# An antibody Fv against the FAD assembly factor SdhE

An aspartate, set in a helix between a phenylalanine and a leucine, marks this site on SdhE from Pseudomonadota. It brings a negative charge to a surface where antibody loops also meet aromatic rings, arginines and exposed backbone.

Target sequence: MTHDDRVKKLRFRAWRRGFRELDLLMGAFADQHLARLDDQGLDAFEALLGENDQDVYAWIIGQSEPPAPFRTEVFDLIRSFRFFARNALGEQGG

Starting Fv: VH: EVQLVESGGGLVQPGGSLRLSCAASGYTIKFSEMNWVRQAPGKGLEWMGWIQGFLGIAIYADSVKGRFTFSLDTSKSTAYLQMNSLRAEDTAVYYCARSRITEKKYYWGQGTLVTVSS VL: DIQMTQSPSSLSASVGDRVTITCKASQNVNIEVAWYQQKPGKAPKALIYSASSLSSGVPYRFSGSGSGTDFTLTISSLQPEDFATYYCQQGWSPPFTFGQGTKVEIK

The two are predicted to dock like this:
């Protein structure tokens, strides 16, 4: 599987987790930035896609800390990205 | 060991410009990010903003928005703070800081003094 | 903007005292609060991140607690090297504001 093919599959999965706020955040991140990650970065992103949606969301919005395996550079990028994802986190009201 | 060293501070007249550097060493910059924080003499800490080079994102505090610009040069492992239209109230020690939520250490430089005075 | 209000602004204490500093956020910041120690002429040093997690190399006499809007830094037995100014900072929403600081002085 090529890097491009892997990116397309992960982008599709990111939009279809079934948790609206998380789909908007991770889907938008994947669309904009996933292609520029190396294989290790794609592994980290894929690992997050495999975890429970409520847990991942709680980590991203700082309700709890992620477990050590998920304390990755890609996780830090996603947390930073949340400040620009429109309505993905829902905390701005409005 | 991670080190952050600020430089480029000094005396500048109101309305002037100055560029600060924050040289990073002790790690390979990959997903470059940097915070800028300042402290006026005898005052508390003020967060001025943050840049994430990989995402192409910078956030500025209202007090500096439009006058200050953050940039990164990953080939030199250096963050820059371009300050324009300087005012007396910009007089402060300027720090760069690296704070990643997934690290157990937050790193600060030792600071560089900027004095804006006639 | 989220305002972080520290109490007290200053305190005097003796070596061996238990010291408690509070920080109140103007809105919910979950656990996204850090605490810093700063000595005169020095850069701040991180003590606590994520409200209660101790930074590497920081003595166990420092502890943090709280979530939401009310946060506390505790020094269980004050040592001579602990006389400094302490700041909280929220990392929930930009601008990532600091509290105004708490100066801990020798009694």
């Amino acid at each position: 599987m090529t890097h491009d093919d892997r990116v397309k599959k992960l982008r599709f999965r990111a939009w279809r987790r079934g948790f609206r706020e998380l789909d908007l955040l991770m889907g938008a991140f994947a669309d904009q930035h996933l292609a520029r990650l190396d294989d290790q970065g794609l592994d980290a992103f894929e690992a997050l896609l495999g975890e429970n949606d409520q847990d991942v969301y709680a980590w991203i919005i700082g309700q709890s800390e992620p477990p050590a395996p998920f304390r990755t550079e890609v996780f830090d990028l996603i947390r930073s990205f949340r400040f620009f994802a429109r309505n993905a986190l829902g905390e701005q009201g409005g | 060991e991670v080190q952050l060293v600020e430089s480029g501070g000094g005396l500048v007249q109101p309305g002037g410009s100055l560029r600060l550097s924050c040289a990073a060493s002790g790690y390979t910059i990959k997903f470059s990010e940097m915070n800028w924080v300042r402290q006026a003499p005898g005052k508390g800490l003020e967060w001025m903003g943050w840049i994430q080079g990989f995402l192409g994102i910078a956030i500025y505090a209202d007090s500096v928005k439009g006058r200050f610009t953050f940039s990164l040069d990953t080939s030199k492992s250096t963050a820059y703070l371009q300050m324009n239209s300087l005012r007396a109230e910009d007089t402060a020690v300027y720090y760069c800081a690296r704070s990643r939520i997934t690290e157990k250490k937050y790193y600060w430089g030792q600071g560089t003094l900027v004095t804006v005075s006639s | 903007d989220i305002q972080m209000t520290q109490s007290p602004s200053s305190l005097s204490a003796s070596v061996g005292d238990r010291v408690t500093i509070t920080c109140k956020a103007s809105q919910n910041v979950n656990i996204e609060v850090a605490w810093y120690q700063q000595k005169p002429g020095k850069a701040p040093k991180a003590l606590i991140y994520s409200a209660s997690s101790l930074s590497s190399g920081v003595p166990y006499r420092f502890s943090g607690s709280g979530s939401g809007t009310d946060f506390t830094l505790t020094i269980s037995s004050l040592q001579p090297e602990d006389f400094a100014t302490y700041y909280c900072q929220q990392g929930w929403s930009p601008p990532f504001t600091f509290g105004q600081g708490t100066k801990v002085e020798i009694k």

All structures and effects described here are computed predictions, judged at the interface, and none is a measurement. Antibody residues carry HC (heavy chain) or LC (light chain) and are numbered sequentially along each chain; residues without a prefix belong to the target.

The aspartate is D76, initially held by HC R100 and HC T102. CDR-H2 lies against H33, L77 and their neighbours, while the light chain follows the loop from I61 to E65 and reaches R79 and F83. Each mutant is compared with the parent sequence, meaning the best design so far.

## The third loops, from D76 to N87

If HC I101->Y + LC P94->R is made, binding is predicted to be better. The isoleucine only grazes D76, whereas HC Y101 packs on F75 and R79, partners well suited to an aromatic ring. LC R94 gives up the proline's contact with F83 for a hydrogen bond to N87, though it sits near the like charge of R86. HC T102 also gains contacts with F75 and the D76 main-chain region. The credit cannot be divided, and both swaps enter the parent sequence.

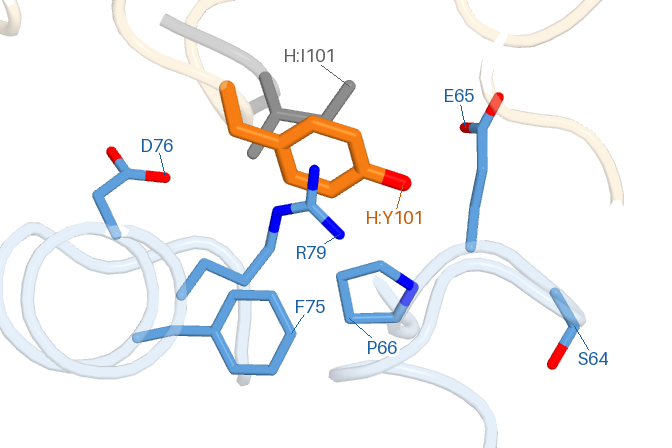
HC I101->Y beside target F75, D76 and R79, with the old side chain gray, the new one orange and the target's residues blue. These views use one predicted model apiece and draw its polar contacts as dashes; only those that persist from model to model count as bonds in the text.

When HC Q52->R + HC Y101->F is introduced, the predicted complex is much weaker, and no reliable pose emerges. HC Q52 only brushes L77 and S80, so a long, charged arginine may be hard to house there. Phenylalanine keeps the ring that meets F75 and R79 but lacks the hydroxyl. Without a pose, the cause stays open.

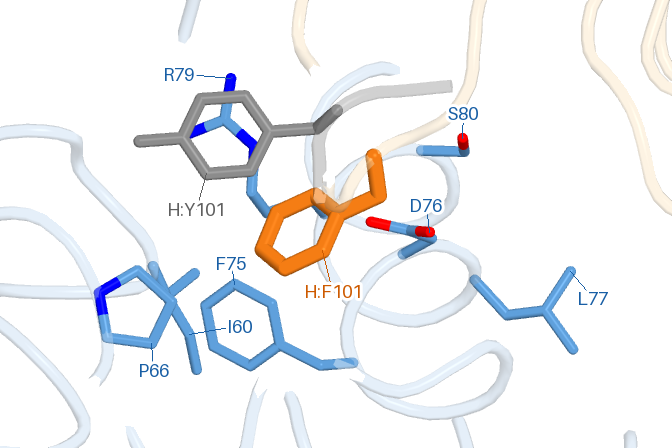
HC Y101->F laid onto the earlier design's pose, near target F75, D76 and R79.

Once LC W92->Y + LC R94->V is in place, binding is expected to stay level. LC Y92 keeps the tryptophan's backbone hydrogen bond to R82 and trades packing on I61 and R82 for contacts with R86. The valine scarcely reaches F83 and N87, losing a hydrogen bond but also a charge clash with R86. Gains and losses may cancel, and the parent sequence is retained.

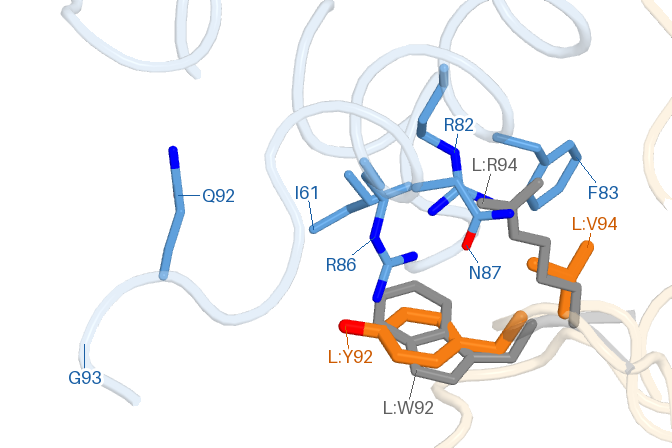
LC W92->Y + LC R94->V with target I61, R82, F83, R86 and N87.

Binding, given HC T102->L + LC R94->M, is predicted to drop. The threonine packs on R71, F75 and D76 and hydrogen-bonds to D76. Leucine has no hydroxyl and touches only R71 and T72. LC M94 packs on F83 instead of bonding to N87, while HC W50 loses F83. The lost hold on D76 is a plausible cause, though the swaps are not separated.

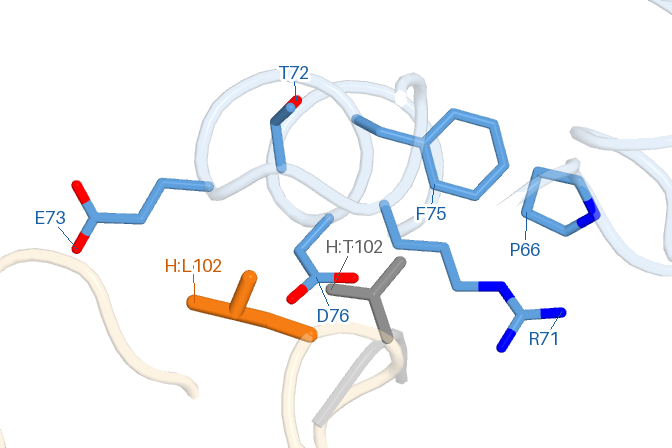
HC T102->L among target R71, T72, F75 and D76.

If HC T102->N + LC S93->R is made, binding is likely to be poorer. Asparagine keeps the contact with R71 and the backbone hydrogen bond to D76, but loses the threonine's side-chain bond and its packing on F75 and D76. LC 93 makes no lasting target contact before or after. Polarity alone therefore seems insufficient at HC 102.

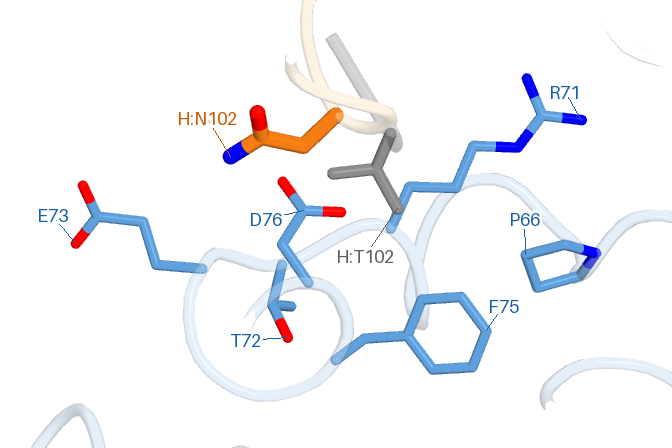
HC T102->N near target R71, F75 and D76.

## Around E73 and R79

When HC F31->R + LC S93->Y is introduced, the modelled complex is much weaker. HC F31 packs on both E73 and L77; the arginine forms a salt bridge with E73 but leaves L77. LC Y93 stays clear of the target, and contacts from HC E33 to S80 and LC E32 to G62 are lost. An exposed ion pair, competing with water, may be poor compensation for covering a leucine.

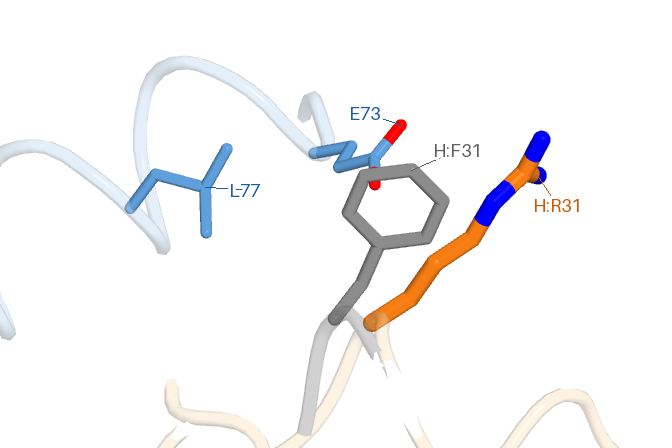
HC F31->R with target E73 and L77.

Once HC R100->H + LC E32->W is made, binding is expected to fall sharply. Histidine still hydrogen-bonds to D76, but the arginine's salt bridge and its packing on E73 and D76 disappear. LC W32 packs on I61, G62 and R79 and bonds to the I61 backbone, yet cannot replace the glutamate's salt bridge with R79. Both swaps remove a complementary charge, and either could account for the fall.

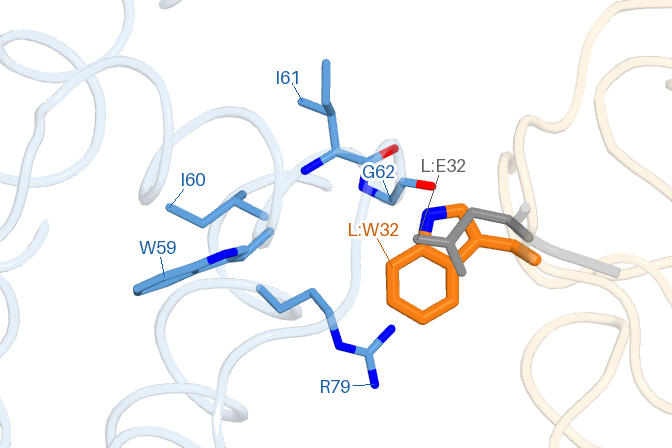
LC E32->W beside target I61, G62 and R79.

## The H33 and L77 patch and the loop at G62

Binding, given HC F54->W + HC E103->I, is predicted to decline. The tryptophan repeats the phenylalanine's packing on H33, R36, L37 and L77 and its backbone bond to R36. HC 103 has no stable target contact in either form. The losses appear next to it: HC Y101 leaves F75, and HC T102 loses R71 and its side-chain bond to D76. This suggests a shift in CDR-H3, which either swap might cause.

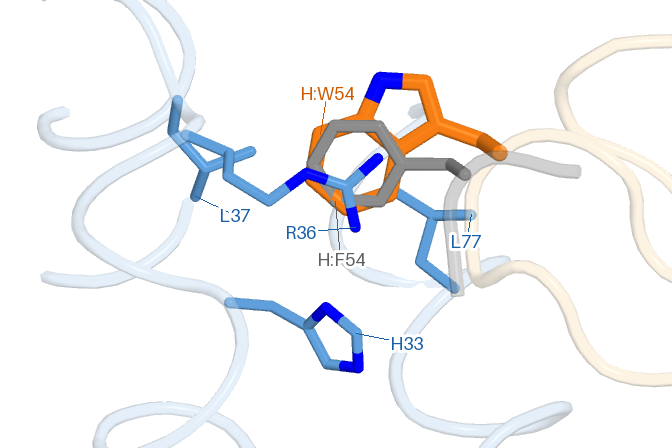
HC F54->W against target H33, R36, L37 and L77.

If HC L55->N + LC E32->D is made, predicted binding is far poorer, with no dependable pose. In the parent sequence, HC L55 nestles among F29, H33, L77, S80 and F81. An amide would probably shed water in this largely nonpolar pocket without finding good replacement partners. The light-chain swap shortens the side chain facing R79 but preserves its charge, so the leucine is the likelier loss.

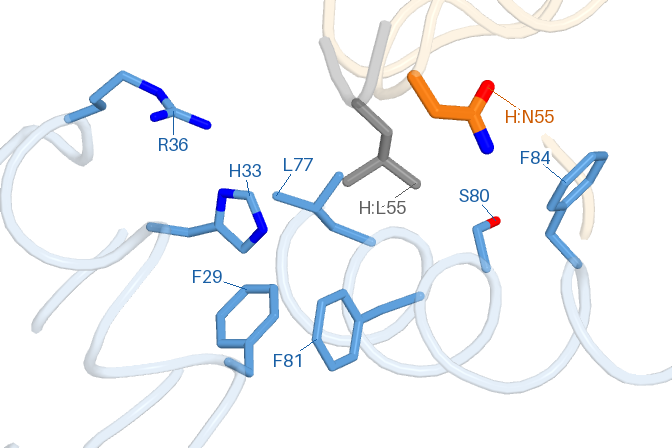
HC L55->N among target F29, H33, L77, S80 and F81.

When HC L55->K + LC S50->T is introduced, the predicted complex is far weaker and again has no trustworthy pose. Lysine would bring a positive charge into the leucine's pocket, where burial should be costly. The threonine adds only a methyl group to a serine that rests on E65, although its share cannot be established.

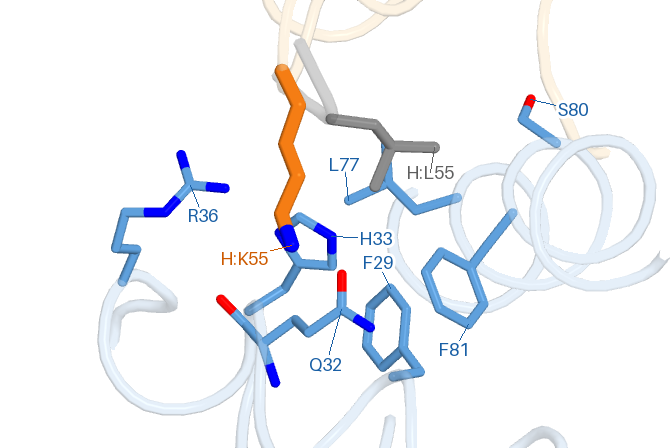
HC L55->K laid onto the earlier design's pose, near target F29, H33, L77 and F81.

Once LC N30->S + LC F96->L is in place, binding is expected to decrease. The asparagine bonds to the I61 backbone and packs on G62 and Q63; serine offers only a bond to the G62 backbone. Neighbouring LC I31 loses contacts along the same loop. LC L96 falls short of F83, although LC R94 now touches it. Losing the aromatic pairing may matter, but both regions change together.

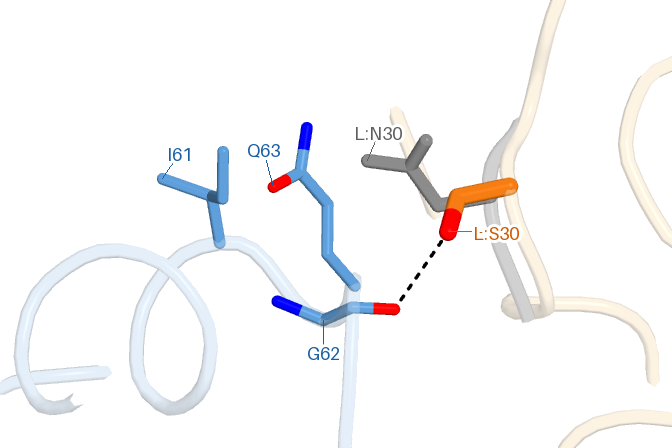
LC N30->S beside target I61, G62 and Q63.

Binding, given HC L55->T + LC N30->Y, is predicted to drop steeply. Of the leucine's pocket, threonine reaches only H33. HC E33 and HC W50 leave S80, while several CDR-H2 residues gain contact with F84. LC Y30 packs on Q63 alone, without the bond to I61. Taken with the asparagine and lysine mutants, this suggests that HC 55 needs nonpolar bulk.

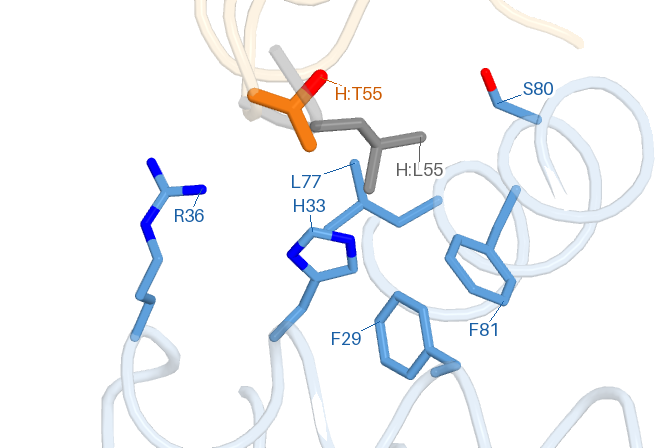
HC L55->T with target F29, H33, L77, S80 and F81.

## From I61 to E65, and across to D76

If LC N30->G + LC E32->D is made, binding is predicted to be better. Glycine barely meets G62 and Q63, and the aspartate keeps the salt bridge with R79 while giving up G62. New contacts appear in CDR-L3: the LC G91 backbone bonds to R79, and LC W92 packs on G62. LC R94 also no longer lies close to R86. The smaller residues may let the light chain settle differently, and both are carried into the parent sequence. Since LC D32 is acceptable here, HC N55 looks more responsible for their earlier joint result.

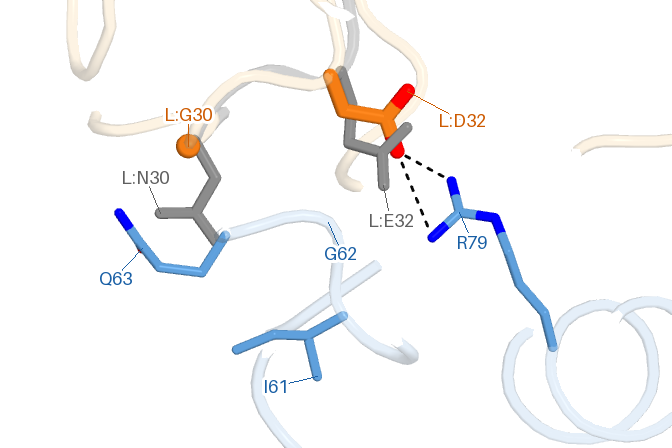
LC N30->G + LC E32->D with target I61, G62, Q63 and R79.

When HC T102->S + LC W92->Y is introduced, the modelled complex is much weaker. Serine preserves the hydrogen bonding to D76 and the contact with R71, but no longer packs on F75 or D76. LC Y92 keeps I61 and bonds to Q63, without the tryptophan's packing on G62 and Q63. The threonine's methyl group may matter, although these modest changes do not fully explain so large a loss.

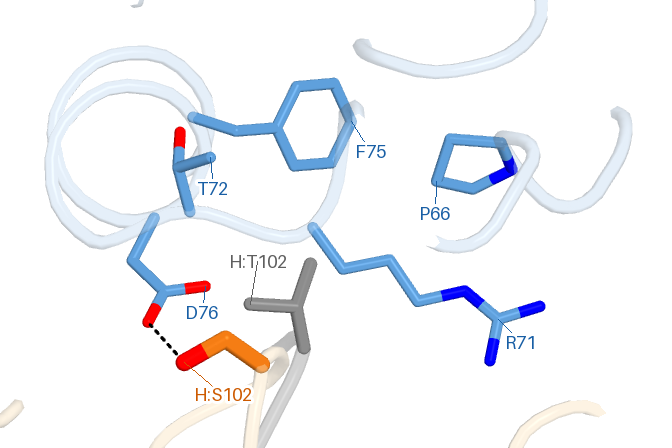
HC T102->S near target R71, F75 and D76.

Once HC A58->T + LC W92->Y is made, binding is expected to decrease. HC T58 just grazes F84, where alanine has no steady contact, and LC Y92 packs only on I61. HC F31 also loses L77, and HC K104 loses its salt bridge with E65. Tyrosine at LC 92 appears harmless alongside LC V94 in the earlier parent sequence, so any advantage of tryptophan probably depends on context.

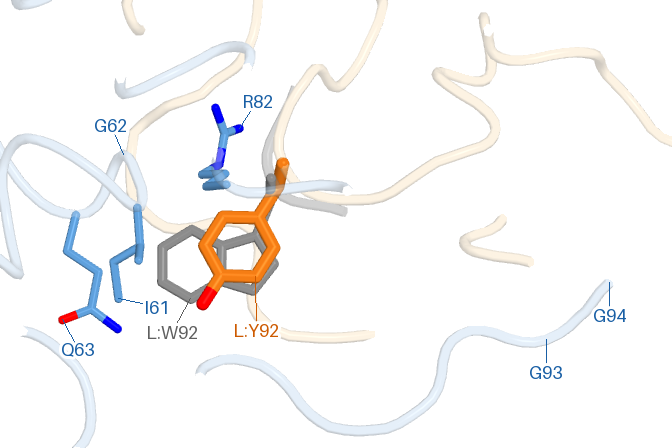
LC W92->Y beside target I61, G62 and Q63.

Binding, given HC S99->H + HC T102->S, is predicted to fall sharply. HC 99 makes no lasting target contact with either side chain. This time the serine retains only R71, losing F75 and all hold on D76, and both HC K104 and LC S50 leave E65. Histidine may disturb the loop from within. Every replacement of HC T102 loses packing on F75 and D76, which suggests that shape counts as well as hydrogen bonding.

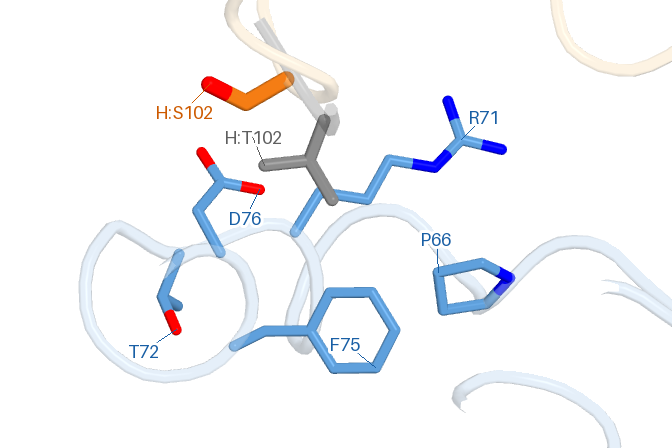
HC T102->S with target R71, T72, F75 and D76.

If HC F31->W + LC I31->P is made, predicted binding is comparable. Tryptophan covers E73 and L77 as phenylalanine does. Proline, which has no amide hydrogen, loses the isoleucine's backbone bond with G62 and its packing from Q63 to E65; LC S50 and LC S53 also release E65. New hydrogen bonds from HC Y101 to the W59 and G62 backbones may compensate. The parent sequence stands.

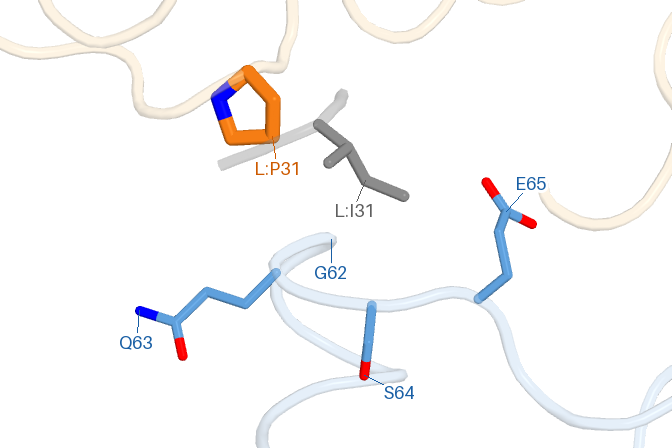
LC I31->P along target G62, Q63, S64 and E65.

## The interface as a whole

The best design carries HC I101->Y + LC P94->R + LC N30->G + LC E32->D. It is predicted to bind better than the starting Fv, and its interface is modelled with confidence.

Final Fv: VH: EVQLVESGGGLVQPGGSLRLSCAASGYTIKFSEMNWVRQAPGKGLEWMGWIQGFLGIAIYADSVKGRFTFSLDTSKSTAYLQMNSLRAEDTAVYYCARSRYTEKKYYWGQGTLVTVSS VL: DIQMTQSPSSLSASVGDRVTITCKASQNVGIDVAWYQQKPGKAPKALIYSASSLSSGVPYRFSGSGSGTDFTLTISSLQPEDFATYYCQQGWSRPFTFGQGTKVEIK

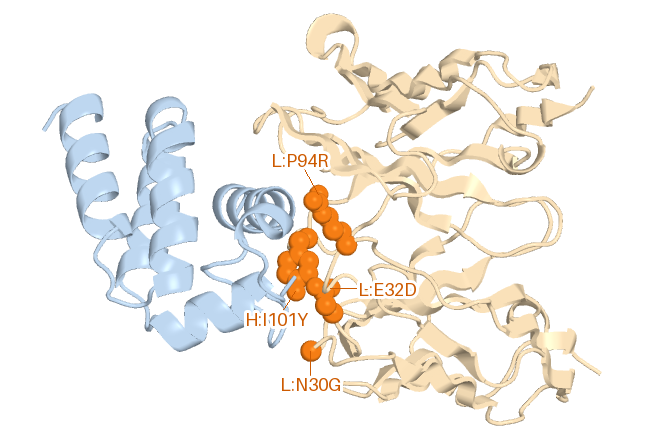
The whole final complex, with the target pale blue, the binder pale orange and the side chains that differ from the start as orange spheres.

The predictions favor nonpolar cover for the patch around L77: leucine at HC 55, phenylalanine at HC 54 and an aromatic ring at HC 31. Around D76 they favor arginine at HC 100 for charge, tyrosine at HC 101 against F75 and R79, and threonine at HC 102 for both hydrogen bonding and close packing.

On the light chain, they favor an acid at LC 32 facing R79, best as aspartate together with glycine at LC 30. Tryptophan at LC 92 against the I61 loop and phenylalanine at LC 96 against F83 are worth keeping. LC 94 seems less demanding, since its arginine has no steady contact in the final model.

The changes to avoid are polar or charged residues at HC 55, replacement of HC T102, and removal of the charges that meet D76 and R79. Because every mutant pairs its swaps, these preferences remain inferences, strongest at HC 55 and HC 102, where different replacements point the same way.